# Side-chain changes in a minibinder against a TOG domain-containing protein

The target is a TOG domain-containing protein from fabids, or possibly a single domain of it.

Target sequence: MNCVVLVEFQQLLQLLLKASQDKRFVCEEAERALGSMVGSMTPLPLLQKLRVSVSHKNLRIKAKAAVSLSKCVSKMVNEEMEEFGMEKLIEVAADLVNDRLPEARDAARSIATSVYEAIIKDVEVEEKMEVWQSFCHSKLTPINAISILKNVKA

Starting minibinder sequence: GYAEKEAKAAELEKKLNDFVATQPEPVKQAAKEIMAVVRSTLDMSDDDQAKTVFEKMRAIIAKVKEKDPKGELNAPLLYLQQQTIFML

Co-folded model of the target and the binder:
């Protein structure tokens, strides 16, 4: 189905809001819908919409957006990740890896792991760590690079 | 009140009908079944009744997905789910 009903930003935001509510059954149903969305839609356009909400001022909305974004990234092939930008992805992970909420920290580690695997895909085993460390130090501030390297295992 | 519940149900029904006008029959049928669940529910602000709406909606969608192994209807079914969630 090539439906024009591809997720509008406002519908995505409302779903993230519902996933952030106190009533568990509403939260769970919204999370099911977010999972279905990630599973059924092309990841790059959805990721671009989710990026807006991973810097949301509300910590719970930000965390739910981060989780959905990490799942989009895990579905992407390297060409899609390159199109969005490997540097942008690792910057998102760096911004979230020390977040207050555990869900956001877990999502950050998942995003960083996906970037790691893409960066080292064709790299010799003995060179993988050097290539990864060089990438992180070249794309992030020194403090952020250290945080990412501490939180992502080779 | 009753008038407010009828207005919400009518609003949802219009949204779903407008959406499914160009959709395959299984999606049209799923929307009809979801509206039947919504209209048979006396108090959507009651958590137990709202949970039942979600459970029945999920079952309706699952039936369509069982006959759609390629996932060609996932996006329109997601729209039905989203609108039902937003009603609450």
């Amino acid at each position: 189905m090539n439906c024009v009903v591809l997720v509008e930003f406002q519908q995505l935001l409302q779903l993230l809001l519902k996933a952030s509510q106190d009533k568990r059954f509403v939260c769970e149903e919204a999370e099911r819908a977010l999972g279905s969305m990630v599973g059924s839609m092309t990841p790059l356009p959805l990721l671009q919409k989710l990026r807006v909400s991973v810097s949301h001022k509300n910590l719970r909305i930000k965390a739910k957006a981060a989780v959905s974004l990490s799942k989009c990234v895990s579905k992407m092939v390297n060409e899609e990740m390159e199109e969005f930008g490997m540097e942008k992805l690792i910057e998102v992970a760096a911004d979230l890896v020390n977040d207050r909420l555990p869900e956001a920290r877990d999502a950050a580690r998942s995003i960083a792991t996906s970037v790691y695997e893409a960066i080292i895909k064709d790299v010799e085993v003995e060179e993988k760590m050097e290539v990864w460390q060089s990438f992180c130090h070249s794309k992030l501030t020194p403090i952020n690079a250290i945080s990412i390297l501490k939180n992502v295992k080779a | 009140g009753y008038a407010e519940k009828e207005a919400k149900a009518a609003e949802l029904e219009k949204k779903l009908n407008d959406f499914v006008a160009t959709q395959p029959e299984p999606v049209k049928q799923a929307a009809k079944e979801i509206m039947a669940v919504v209209r048979s529910t006396l108090d959507m602000s009651d958590d137990d009744q709202a949970k039942t709406v979600f459970e029945k909606m999920r079952a309706i969608i699952a039936k369509v997905k069982e006959k759609d192994p390629k996932g060609e209807l996932n996006a329109p079914l997601l729209y039905l789910q989203q609108q039902t969630i937003f009603m609450l």

All structures and binding outcomes described here are computational predictions, not measurements.

## 1. Candidate Q82I

The change Q82I, in helix 4 of the binder, improves predicted binding over the starting design. Gln82 lies against Leu15 of the target, and isoleucine keeps that partner while replacing a polar amide with a branched hydrocarbon, plausibly a better match for leucine.

Contacts also shift elsewhere. The binder's Phe54, Leu78 and Ile85 gain contacts with target Val26, Ser36 and Leu15, respectively. Binder Asp47 loses its salt bridge to target Lys23, and binder Ala50 parts from target Phe25. The added packing appears to outweigh these losses. Q82I is carried forward, and this candidate becomes the current lead.

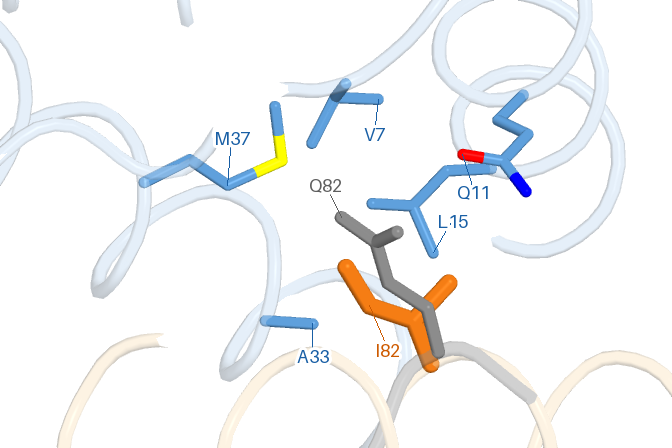
The Q82I change near target Val7, Gln11, Leu15, Ala33 and Met37, with the old side chain in gray, the new one in orange and target residues in blue. Each close-up shows one of several predicted models, with close polar atoms joined by dashes; the description keeps to bonds found in a majority of the models.

## 2. Candidate I85K

I85K, about a turn further along helix 4, is strongly disfavored by the calculation. In the current lead, binder Ile85 nestles among Leu15, Lys18, Glu29 and Ala30 of the target. Lysine exchanges this packing for a salt bridge with target Glu29 and a contact with Ala33, and its positive charge comes close to that of target Arg32.

The binder's Phe54, Met57 and Leu78 each lose a contact as well, and new interactions with target Lys23 and Phe25 do not compensate. The likely lesson is that this site needs nonpolar packing even though charged residues border it. Ile85 is retained.

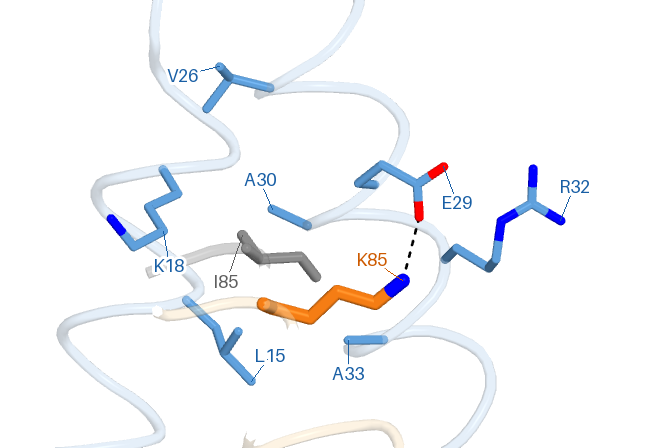
The I85K change, with target Leu15, Lys18, Val26, Glu29, Ala30, Arg32 and Ala33.

## 3. Candidate E33K

Predicted binding is improved by E33K, a charge reversal in helix 2 of the binder. Neither the glutamate nor the lysine touches the target consistently, so the contacts do not explain the gain. Longer-range electrostatics or an effect on the binder's own fold could contribute, but both are conjecture. The current lead now carries Q82I and E33K.

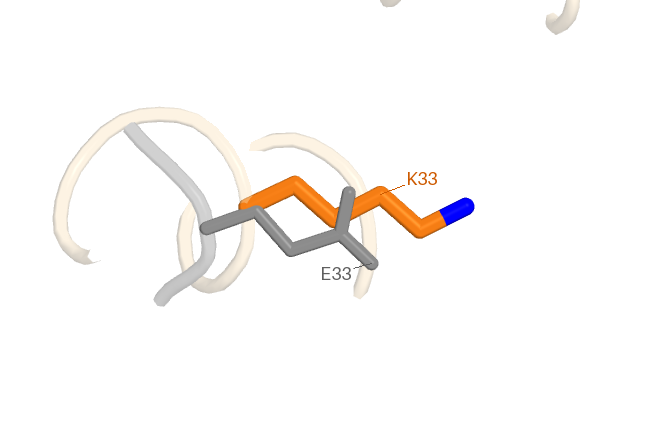
The E33K change, with no target residue near enough to be drawn.

## 4. Candidate K51Y

With K51Y in helix 3, predicted binding is essentially unchanged. Binder Lys51 rests against the ring of target Phe25, and tyrosine does the same. Elsewhere, binder Leu78 reaches target Leu6, while binder Phe86 loses target Gln11. An aromatic partner for Phe25 seems to offer little beyond what lysine's long hydrocarbon segment can supply, and the change is not kept.

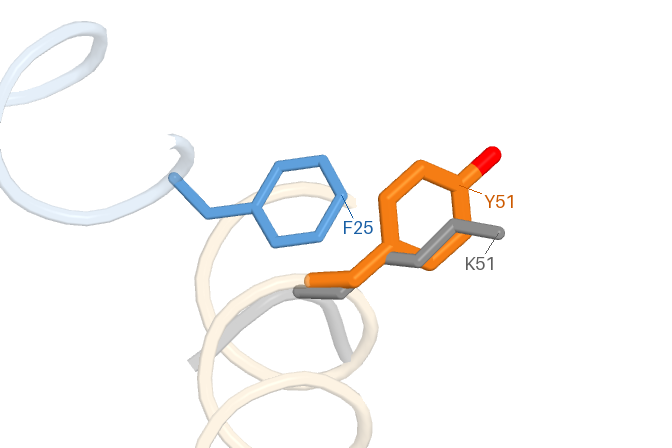
The K51Y change beside target Phe25.

## 5. Candidate A75E

The calculation neither favors nor disfavors A75E in helix 4. Binder Ala75 touches Cys3, in a loop near the start of the target chain. Glutamate preserves that contact but finds no salt bridge or hydrogen bond across the interface, which may be why its extra length and charge make no clear difference. The current lead keeps alanine.

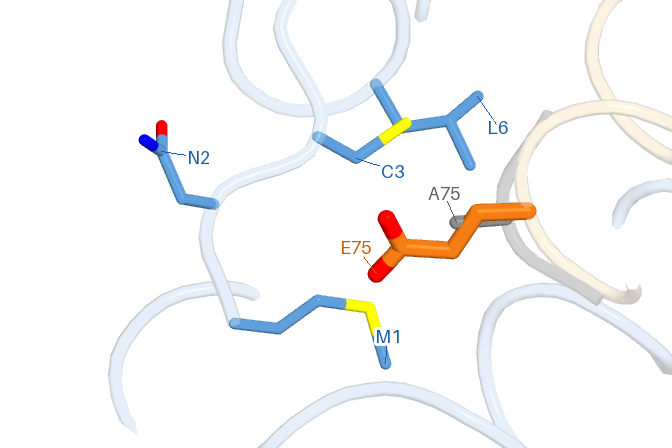
The A75E change, with target Met1, Asn2, Cys3 and Leu6.

## 6. Candidate L88F

L88F, at the binder's C-terminus, leaves predicted binding about the same. Binder Leu88 sits in a loop and only grazes target Lys18, Lys23 and Val26. With phenylalanine here, the backbone forms a hydrogen bond to target Lys23. Binder Phe86 also gains a contact with target Lys18, while binder Ile85 loses one with target Leu15. These shifts may cancel, or a bond at a potentially mobile chain end may be worth little. Leucine stays.

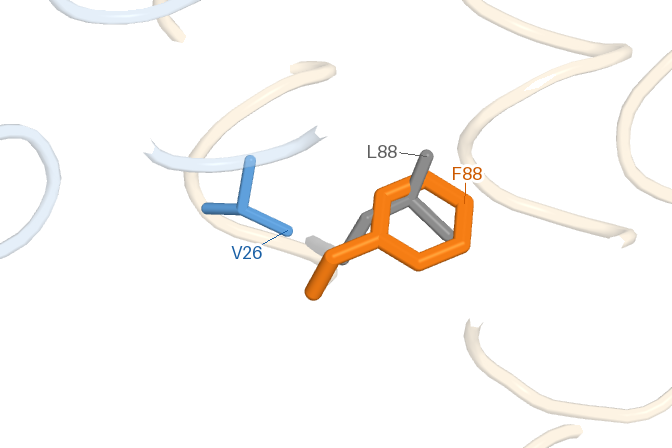
The L88F change near target Val26.

## 7. Candidate F86Y

Predicted binding is reduced by F86Y in helix 4. The ring of binder Phe86 lies across Gln11, Gln14 and Leu15 on a target helix. Tyrosine keeps both glutamine contacts and adds a hydrogen bond to the backbone of Gln11, but it no longer touches Leu15. This suggests that covering the nonpolar leucine is worth more than the new bond, whose polar groups must give up interactions with water. The change is set aside.

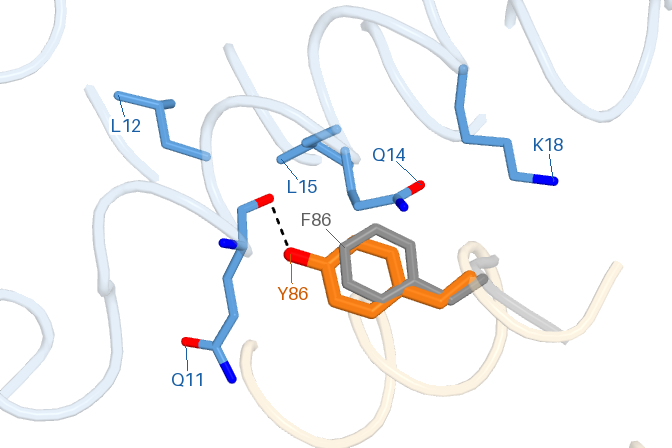
The F86Y change, with target Gln11, Leu12, Gln14, Leu15 and Lys18.

## 8. Candidate F86L

At the same position, F86L leaves predicted binding effectively unchanged. Leucine meets target Gln11, Gln14 and Leu15, just as phenylalanine does. Taken with F86Y, this implies that the aromatic ring is dispensable as long as a nonpolar side chain still reaches Leu15. Since leucine brings no clear advantage, the current lead retains Phe86.

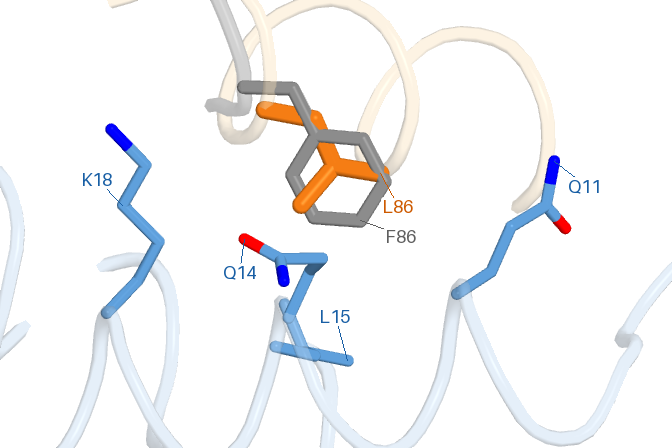
The F86L change, with target Gln11, Gln14, Leu15 and Lys18.

## 9. Candidate M57R

The calculation disfavors M57R in helix 3. Binder Met57 leans against target Glu29, and arginine maintains that contact while adding a salt bridge. However, the binder's Gln81 loses its hydrogen bond to the same glutamate, and its Leu78 loses contact with target Ala33.

Target Glu29 already pairs with binder Arg58 in the current lead. A further positive partner may therefore add little while disturbing the arrangement around it. Methionine is retained.

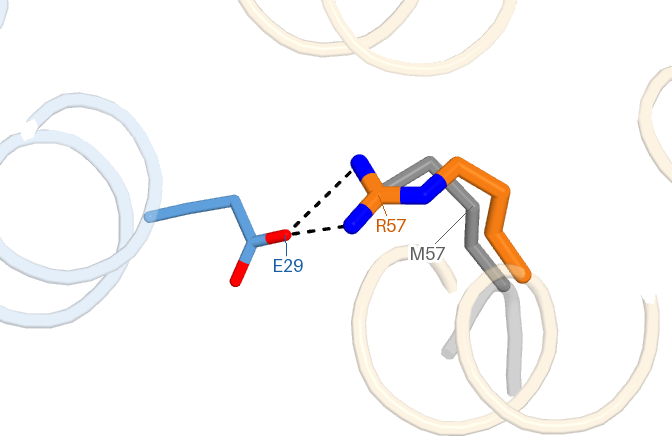
The M57R change beside target Glu29.

## 10. Candidate P76L

P76L, in helix 4, has no appreciable effect on predicted binding. Binder Pro76 only brushes target Leu6, and leucine makes no persistent contact with the target, although binder Tyr79 now touches target Val5. Removing proline relaxes a backbone constraint, but this position appears too peripheral for that to matter. The change is not adopted.

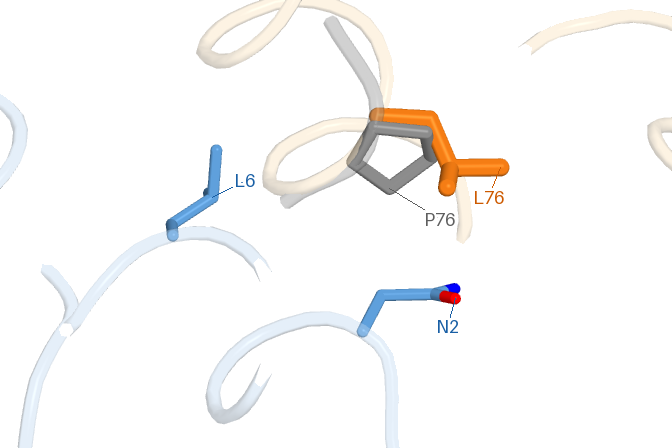
The P76L change near target Asn2 and Leu6.

## 11. Candidate M57I

With M57I in helix 3, predicted binding is greatly reduced. Isoleucine fails to maintain methionine's contact with target Glu29, and binder Gln81 loses its contact with target Ala33. Although both side chains are hydrophobic, isoleucine is shorter and branches next to the backbone, so it probably cannot fill the same space.

Both replacements of binder Met57 disturb an interaction made by Gln81. Methionine's long, flexible, uncharged chain may thus both reach the target and help its neighbors sit well. It remains in the current lead.

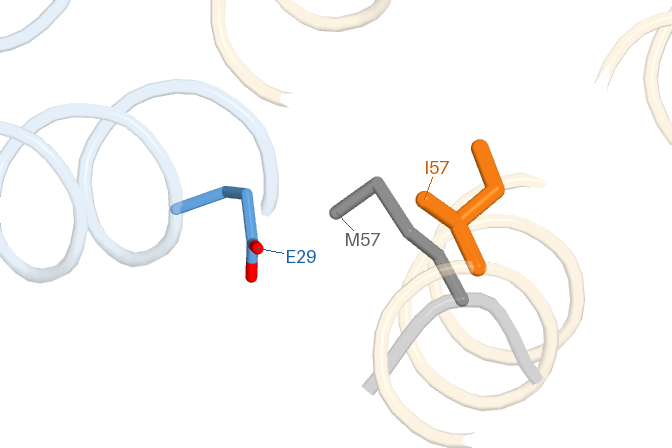
The M57I change, with target Glu29.

## 12. Candidate T22G

Predicted binding stays about level with T22G in helix 1. Neither threonine nor glycine has a lasting contact with the target, and the only new contact is between binder Tyr79 and target Leu6. Glycine generally destabilizes helices, but no such cost is evident in this outcome. The current lead keeps Thr22.

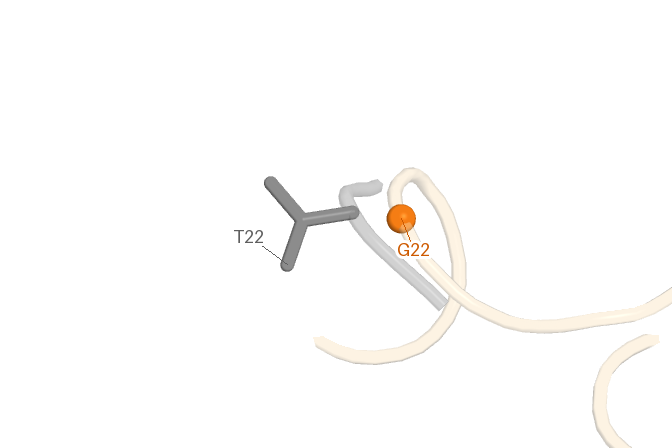
The T22G change, with no target residue close enough to appear.

## 13. Candidate Q81Y

Q81Y, in helix 4, is disfavored by the calculation. Binder Gln81 forms a hydrogen bond with target Glu29 and touches target Ala33. Tyrosine preserves both interactions, and it also presses against Glu29 and bonds to its backbone.

The cost seems to fall on neighboring residues: binder Met57, Arg58 and Leu78 lose their packing against target Glu29, Arg32 and Ala33, respectively. New contacts from binder Ala50 to target Phe25 and from the binder's Leu88 backbone to target Lys23 do not make up for this. The bulky ring probably crowds a closely fitted region, and glutamine stays.

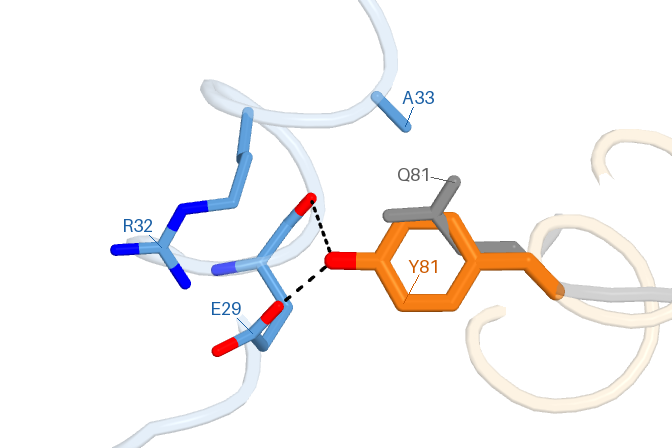
The Q81Y change, with target Glu29, Arg32 and Ala33.

## 14. Candidate F54Y

Introducing F54Y into helix 3 reduces predicted binding. Binder Phe54 sits against target Phe25, Val26 and Glu29, and tyrosine keeps the same partners, while binder Asp46 gains a salt bridge to target Lys23. The contacts alone do not account for the decline. One possibility is that the added hydroxyl becomes partly buried without a hydrogen bond to the target. Phenylalanine is retained.

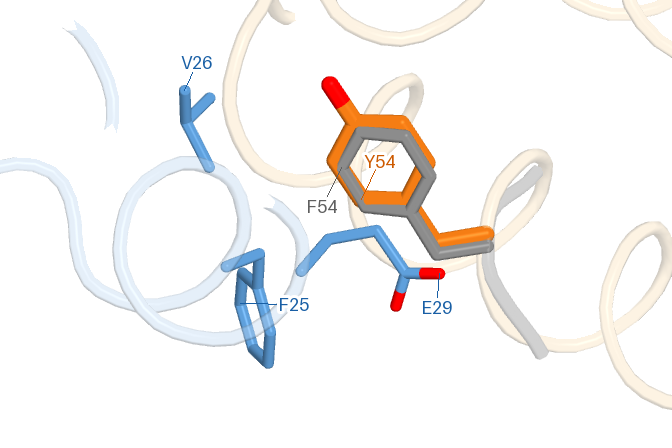
The F54Y change, with target Phe25, Val26 and Glu29.

## 15. Candidate L88Y

The calculation shows no clear preference for or against L88Y at the binder's C-terminus. In place of leucine's glancing contacts with target Lys18, Lys23 and Val26, tyrosine gives a backbone hydrogen bond to Lys23, as phenylalanine does. The agreement between the two aromatic residues suggests that this bond contributes little. Leu88 remains in the current lead.

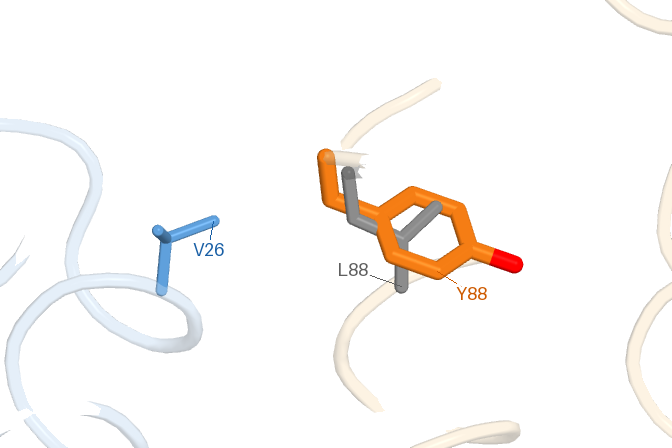
The L88Y change near target Val26.

## 16. Candidate A75R

A75R, in helix 4, leaves predicted binding largely unchanged. Whereas alanine touches target Cys3, arginine extends to target Ser40, resting against it and forming a hydrogen bond with its backbone. Small, acidic and basic residues all fare alike here, as might be expected at the rim of an interface. The change is not carried forward.

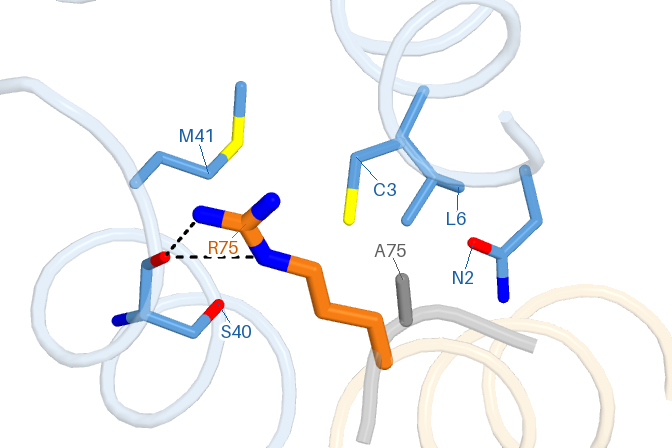
The A75R change, with target Asn2, Cys3, Leu6, Ser40 and Met41.

## The resulting design and the target's preferences

The best design overall is candidate 3, which combines Q82I and E33K. Its predicted binding is greatly improved over the starting design, and its interface is modelled with confidence.

Final minibinder sequence: GYAEKEAKAAELEKKLNDFVATQPEPVKQAAKKIMAVVRSTLDMSDDDQAKTVFEKMRAIIAKVKEKDPKGELNAPLLYLQIQTIFML

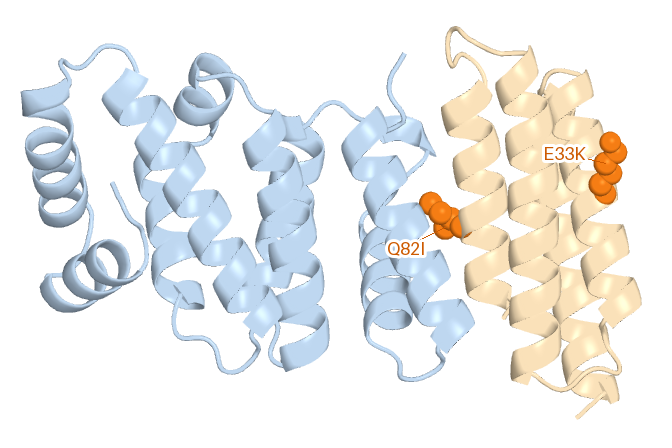
The whole final complex, with the target in pale blue, the binder in pale orange and the side chains changed by Q82I and E33K as orange spheres.

The predictions favor an interface carried by binder helices 3 and 4. Around target Leu15 they favor nonpolar side chains: isoleucine at binder positions 82 and 85, and phenylalanine or leucine at 86. Binder Phe54 covers target Phe25 and Val26, and binder Leu78, which is not itself varied, extends the packing to target Ala33, Ser36 and Met37.

Around target Glu29, the favored arrangement on the binder is a flexible, uncharged Met57, a modestly sized hydrogen-bonding Gln81 and a salt bridge from Arg58, the last also untested by substitution. Away from the interface, lysine is favored over glutamate at binder position 33, for reasons that remain unclear. Binder positions 22, 51, 75, 76 and 88 tolerate the replacements tried without clear benefit.

The predictions argue against a positive charge at binder position 57 or 85, a shorter branched residue at 57, and tyrosine at 54, 81 or 86. Several of these changes add a hydrogen bond or salt bridge and still reduce predicted binding, so on this surface the calculation favors preserving close packing over adding polar interactions at its expense.